Scientist: Which surface of the cyanobacterial Alr0504 protein does this 94-residue minibinder cover?

The target sequence is: MIFMNNFIDKKFIDSNIWLYRFLHDPKVDPQVQQLKRSMAINLTQAVDRSIVVSTQVITETCAVLKRKTGISEQNILELVEEFEEQCEIVNLTTSEIKEACRLRDKYSFSYWDSLVIATALKSQAKVLYSEDMQNGLLIENQLTIINPFVGSGNR

The starting binder is: SRRPQLSNELRERLAYFAGRRAFARGLSAAEFRREMEEFNRRLGGFSGEIIARGLRAALEEDRDLTPEERRRIREYLADFEALAAEEAAEEAEQ

Co-folded model of the target and the binder:
């Protein structure tokens, strides 16, 4: 009998972190962009089952890349396969959509943020990395939201 | 231009994986070459050597390839080694 001794904390990585890694915008200050990209690369290193994303995060990441760059559908397929190989993936199902309703009532999250949070809770992650949510908030006595860029001088 | 682009890392990663997983797609060598030329045209900034590196890695790392899949990878690889040699010769002339 093998116990899954998963006391290693999982980290859920929101789409805005992936986009700092994957997107180069020449209109952004180069020094700021490079700093945030380096931090995003460090947070998203492939390790055994320590990185979690949802199907929503993958979809949002791919949609932005497709809209803003010349990435092809074959390239998107290959990127999705990388997510499958390197990350634990949580499906956004109607169960999570219903949980997000409860979370919005309790915490006043935006619609889309509540879905990210619902899947992060489902995954048993202890931390959610996101630039666009309130840094330090503890959800359901389980999930801490962390903005990894706080203290980098860029709000 | 001033439009957002894929990061250099993602472009190179996608090029490597295009080579690394090419054999599973059932393309002819000519079809694969045309797709990689279009990839490079749309996104720019990588050499045939990166695609060739992915193809070599498939031969070295995938233990359950069929003989037909190995043959297909070698056909692709011949094209991209030739391209890499042409690229190197052109740079030496600069």
């Amino acid at each position: 009998m093998i116990f899954m001794n998963n006391f290693i904390d999982k980290k859920f990585i929101d789409s805005n972190i992936w986009l700092y890694r994957f997107l180069h915008d020449p209109k952004v200050d180069p020094q700021v962009q490079q700093l945030k990209r380096s931090m995003a690369i460090n947070l998203t290193q492939a390790v055994d089952r320590s990185i979690v994303v949802s199907t929503q995060v993958i979809t949002e990441t791919c949609a932005v890349l497709k809209r803003k760059t010349g990435i092809s559908e074959q390239n998107i397929l290959e990127l999705v396969e990388e997510f499958e190989e390197q990350c634990e993936i949580v499906n956004l199902t109607t169960s999570e959509i219903k949980e997000a309703c409860r979370l919005r009532d309790k915490y006043s999250f935006s619609y889309w943020d509540s879905l990210v949070i619902a899947t992060a809770l489902k995954s048993q992650a202890k931390v959610l990395y996101s630039e666009d949510m309130q840094n330090g908030l503890l959800i359901e006595n389980q999930l801490t939201i962390i903005n990894p860029f706080v203290g980098s001088g860029n709000r | 231009s001033r439009r957002p682009q894929l990061s250099n890392e993602l472009r190179e990663r996608l090029a490597y994986f295009a080579g690394r997983r090419a054999f599973a797609r059932g393309l002819s060598a000519a079809e694969f070459r045309r797709e990689m030329e279009e990839f490079n045209r749309r996104l720019g900034g990588f050499s045939g050597e990166i695609i060739a590196r992915g193809l070599r890695a498939a031969l070295e790392e995938d233990r359950d390839l069929t003989p037909e899949e190995r043959r297909r990878i070698r056909e692709y690889l011949a094209d991209f080694e030739a391209l890499a040699a042409e690229e190197a010769a052109e740079e030496a002339e600069q």

Colleague: It covers a patch of helices and adjoining loops that mixes hydrophobic and charged side chains. All the structures and rankings here are computed, reflecting the expected quality of the interface without support from any experiment.

Scientist: With the starting binder as the baseline, how does Leu14Trp+Arg21Tyr in its first helix fare?

Colleague: It ranks far worse. In the baseline, binder Leu14 rests against target Ile71 and Asn75, and binder Arg21 forms a salt bridge with target Glu85. The variant has no reliable predicted placement, and either substitution could be responsible.

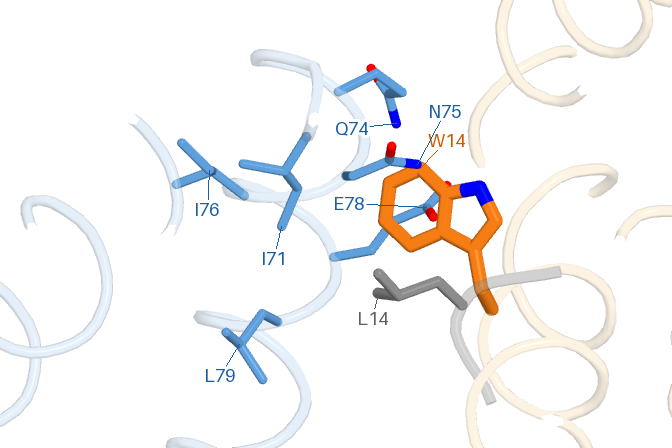
Binder Leu14Trp is overlaid on the baseline pose near target Ile71, Asn75 and Leu79, with the old side chain gray, the new one orange and target residues blue. Each close-up shows one of several predicted models, with close polar atoms joined by dashes; some don't hold up in repeat predictions, and the text doesn't count them.

Scientist: What about Glu9Asp+Phe17Arg, in the same helix?

Colleague: The ranking is about level, so the baseline stays. Binder Asp9 keeps the salt bridge to target Arg21. Where binder Phe17 lies against target Glu82, arginine pairs with Glu78, Glu81, Glu82 and Glu85, while binder Arg42 loses a hydrogen bond to the target backbone. The positive charge complements this acidic patch, but extra salt bridges need not improve a design.

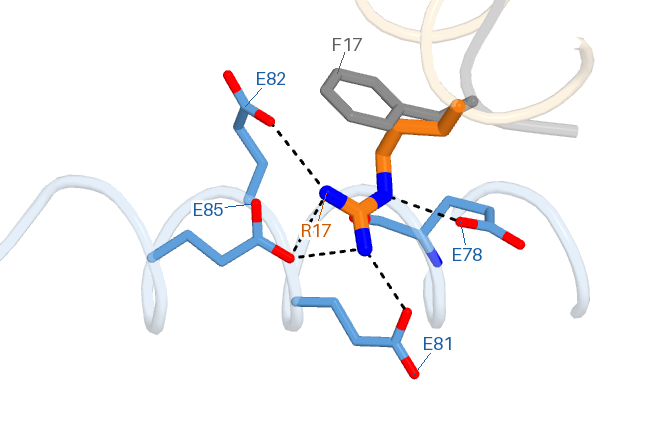
Binder Phe17Arg is shown with target Glu78, Glu81, Glu82 and Glu85.

Scientist: And Arg3Phe+Ser7Asp, in the binder's opening loop?

Colleague: The calculation strongly disfavors it. Binder Arg3 only grazes target Pro26, whereas Ser7 hydrogen-bonds to the backbone of target Arg21 and Phe22. Aspartate may be unable to replace a hydroxyl there, but the variant's placement is uncertain and the two effects cannot be separated.

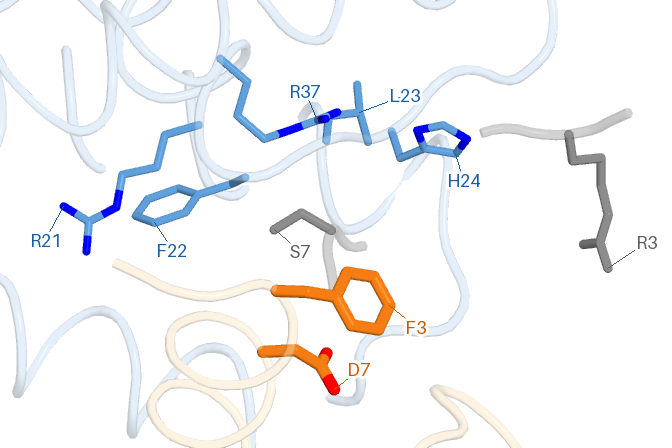
Binder Arg3Phe+Ser7Asp is overlaid on the baseline pose near target Arg21, Phe22 and His24.

Scientist: What does Arg3Thr do alone?

Colleague: It leaves the ranking essentially unchanged and is not kept. Threonine, like arginine, just brushes target Pro26, suggesting that this side chain contributes little.

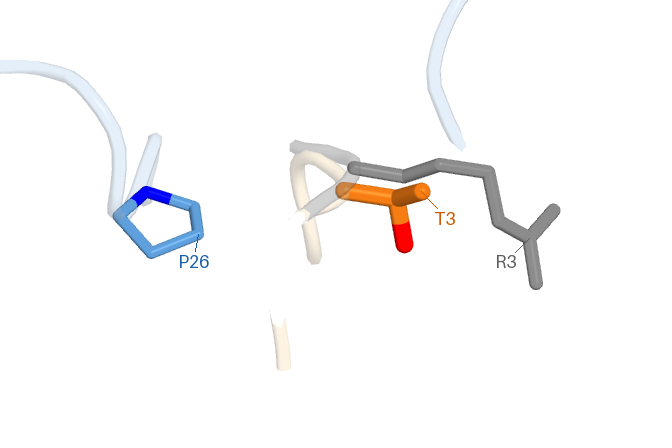
Binder Arg3Thr appears beside target Pro26.

Scientist: How does Leu14Thr compare?

Colleague: It ranks far worse. Leucine's fit against target Ile71 and Asn75 gives way to a complex that cannot be modelled with confidence. Threonine is shorter and more polar, while tryptophan in the earlier pair is much bulkier, so the site may prefer a medium-sized hydrophobic side chain.

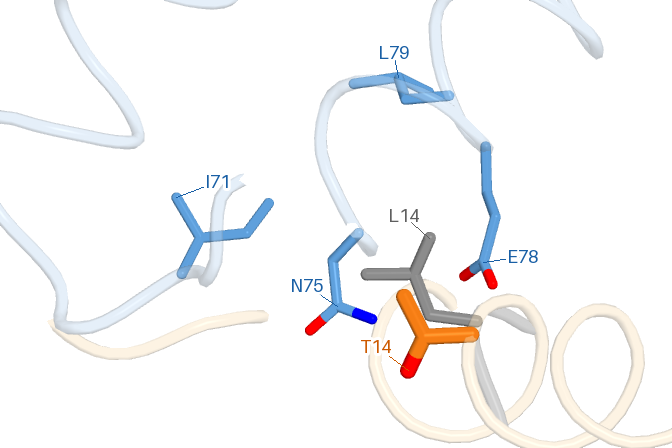
Binder Leu14Thr is shown with target Ile71, Asn75, Glu78 and Leu79.

Scientist: What happens with Gln5Lys+Arg21Ala?

Colleague: That design is heavily disfavored, with no dependable pose. Binder Gln5, in the opening loop, bonds backbone to backbone with target His24, which lysine could in principle also do. Alanine cannot keep the salt bridge to target Glu85, a plausible cost that this pair does not isolate.

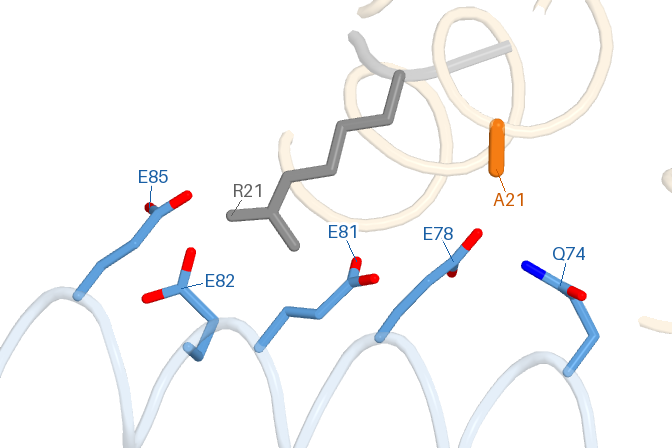
Binder Arg21Ala is overlaid on the baseline pose near target Gln74, Glu78 and Glu85.

Scientist: And Ser7Thr+Arg21Val?

Colleague: It also ranks far worse, and its position on the target is unresolved. Threonine retains a hydroxyl, but its added methyl might crowd the target backbone around Phe22. Valine removes the charge facing target Glu85. Either change could matter.

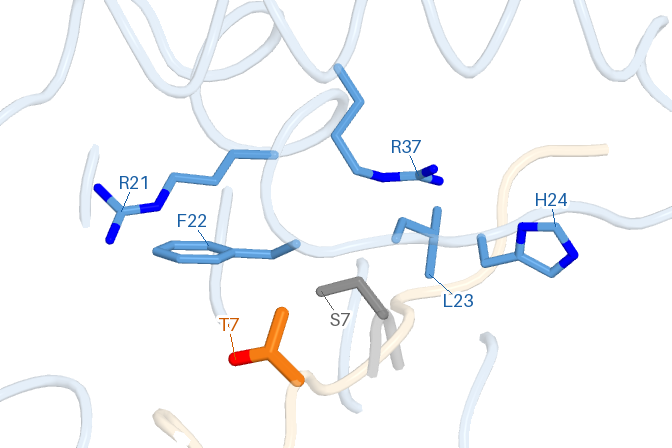
Binder Ser7Thr is overlaid on the baseline pose near target Arg21, Phe22 and Leu23.

Scientist: Where does Leu10Asp, in the first helix, rank?

Colleague: Worse than the baseline. Binder Leu10 sits against target Phe22, and the variant has no trustworthy placement. Burying a carboxylate beside that aromatic ring would probably be costly.

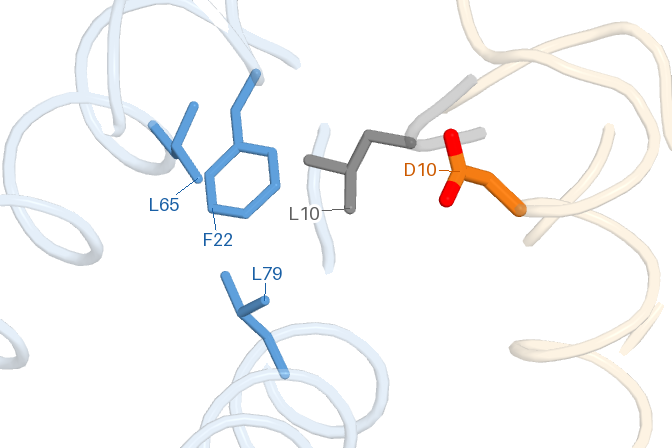
Binder Leu10Asp is overlaid on the baseline pose near target Phe22, Leu65 and Leu79.

Scientist: What about Pro4His+Arg21Pro?

Colleague: It is strongly disfavored by the calculation. Binder Pro4, in the loop, normally meets target Asp25 and Lys68, but the new contacts cannot be assigned reliably. Proline at binder position 21 removes a salt bridge and may disrupt the helix. Every design so far that replaces this arginine ranks far worse, though each carries another substitution.

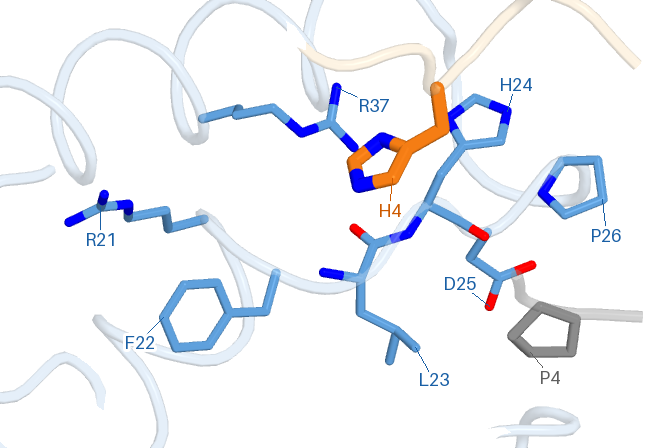
Binder Pro4His is overlaid on the baseline pose near target Leu23, His24 and Asp25.

Scientist: How does Phe39Met, in the binder's second helix, fare?

Colleague: It ranks better and becomes the baseline. Phenylalanine presses against target Asn75, whereas methionine hardly reaches it. A flexible side chain might settle more easily there, but the contacts do not explain the gain.

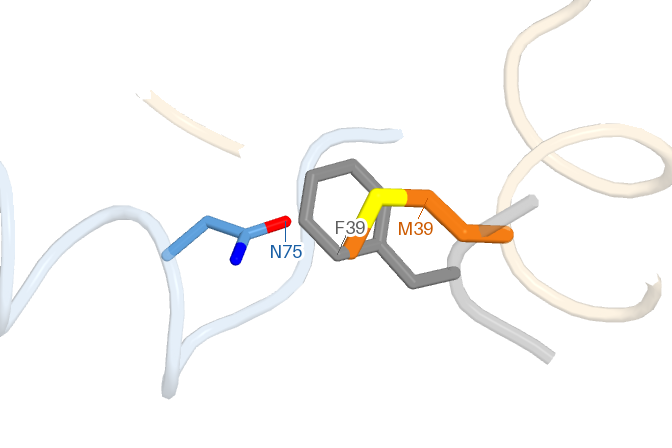
Binder Phe39Met appears beside target Asn75.

Scientist: What does adding Arg2Asn+Pro4Ile in the opening loop do?

Colleague: The calculation favors it, and both substitutions join the baseline. Binder Asn2 rests on target Lys27, which arginine only skims in the preceding baseline. Ile4 retains proline's contacts with target Asp25 and Lys68 and adds Leu23, while binder Leu10 shifts from target Leu65 to Leu79. The added hydrophobic contact may help, though neither substitution can take sole credit.

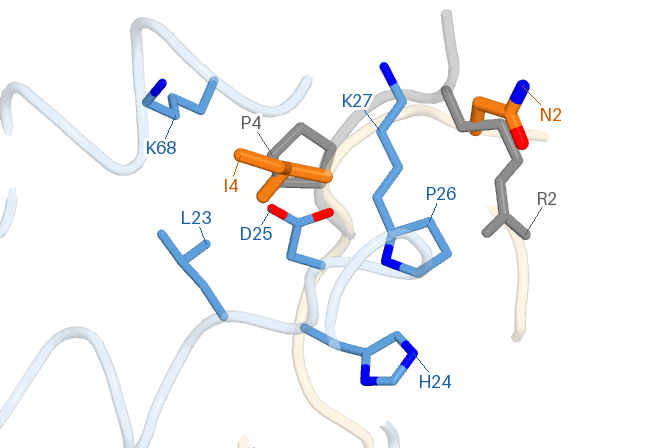
Binder Arg2Asn+Pro4Ile is shown with target Leu23, Asp25, Lys27 and Lys68.

Scientist: And Ser7Tyr?

Colleague: This design ranks worse. Tyrosine spreads over target Arg21 through His24 and Arg37, keeping the backbone bond to Phe22 but losing serine's hydrogen bond to the Arg21 backbone. Other contacts shift too: binder Glu9 gains a salt bridge to target Arg37, and binder Leu6 leaves target Thr69. A small, well-placed hydroxyl seems to matter more than broad coverage.

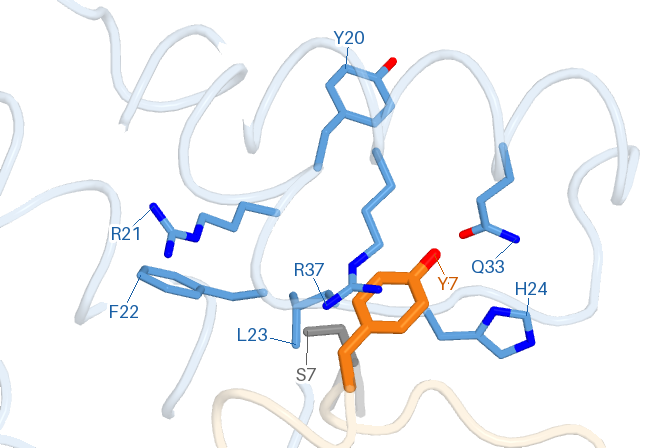
Binder Ser7Tyr is shown with target Arg21, Phe22, Leu23, His24 and Arg37.

Scientist: How about Arg3Val?

Colleague: It roughly ties with the baseline, which stays. Both side chains make only glancing contact with target His24 and Pro26, again suggesting a tolerant position.

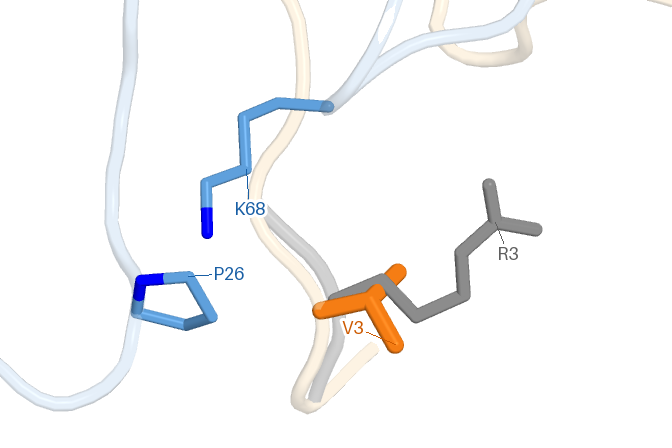
Binder Arg3Val appears with target Pro26 and Lys68.

Scientist: What comes of Glu9Asp+Arg25Gln, in the first helix?

Colleague: It ranks better, and both are carried forward. Binder Asp9 keeps glutamate's contacts with target Arg21 and Ile41, including the salt bridge. Neither arginine nor glutamine at binder position 25 holds a consistent target contact in this background. Binder Leu10 returns from target Leu79 to Leu65, and binder Leu14 loses target Ile71. None of this clearly accounts for the improvement.

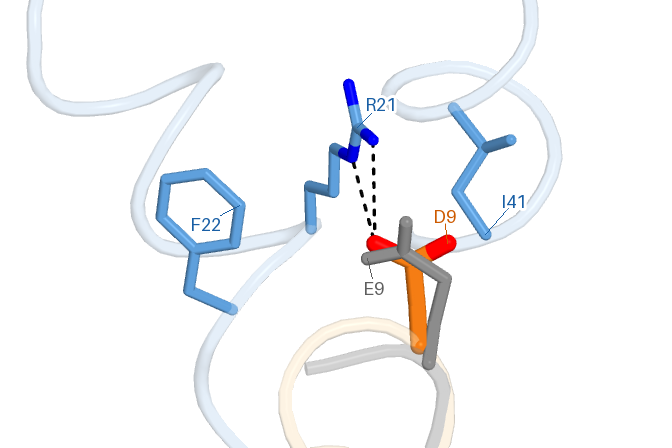
Binder Glu9Asp is shown with target Arg21, Phe22 and Ile41.

Scientist: And Leu10Asn?

Colleague: It is strongly disfavored. Asparagine still touches target Phe22 and adds a hydrogen bond to its backbone, but loses leucine's contact with target Leu65. Binder Asp9 also sits less snugly against target Arg21. Together with Leu10Asp, this suggests that the position needs hydrophobic packing, which a new hydrogen bond does not replace.

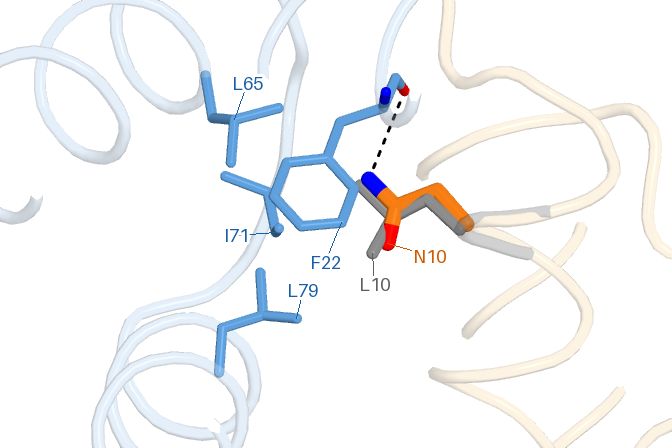
Binder Leu10Asn is shown with target Phe22, Leu65, Ile71 and Leu79.

Scientist: Which design ranks best overall?

Colleague: The one carrying Arg2Asn+Pro4Ile+Glu9Asp+Arg25Gln+Phe39Met. It ranks far better than the start, and its interface is predicted with confidence.

Its sequence is: SNRIQLSNDLRERLAYFAGRRAFAQGLSAAEFRREMEEMNRRLGGFSGEIIARGLRAALEEDRDLTPEERRRIREYLADFEALAAEEAAEEAEQ

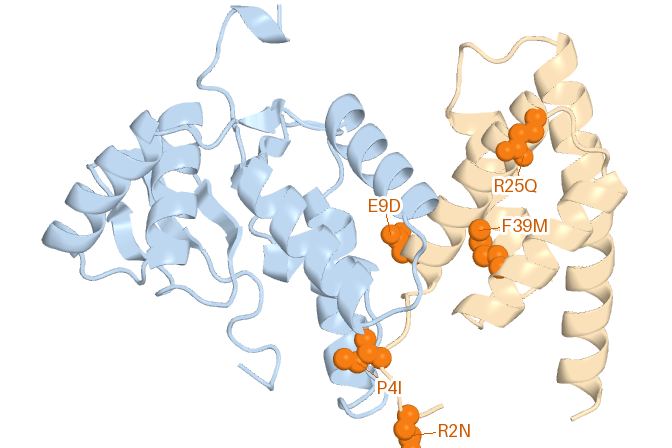
The whole final complex shows the target in pale blue and the binder in pale orange, with side chains that differ from the start as orange spheres.

Scientist: So what does this target want from a binder?

Colleague: The predictions favor a loop that hydrogen-bonds to the target backbone through binder Gln5 and a small Ser7, followed by a helix with medium-sized hydrophobic side chains: Leu10 against target Phe22 and Leu65, and Leu14 against target Asn75. Complementary charges surround these in the best design, with binder Asp9 meeting target Arg21, and binder Arg13 and Arg21 meeting target Glu82 and Glu78, although their separate contributions are unknown.

Methionine is favored over phenylalanine at binder position 39, Ile4 is favored together with Asn2, and position 3 tolerates threonine or valine. The predictions argue against polar residues at binder positions 10 and 14, bulk at position 7 and, less certainly, removing the binder's Arg21.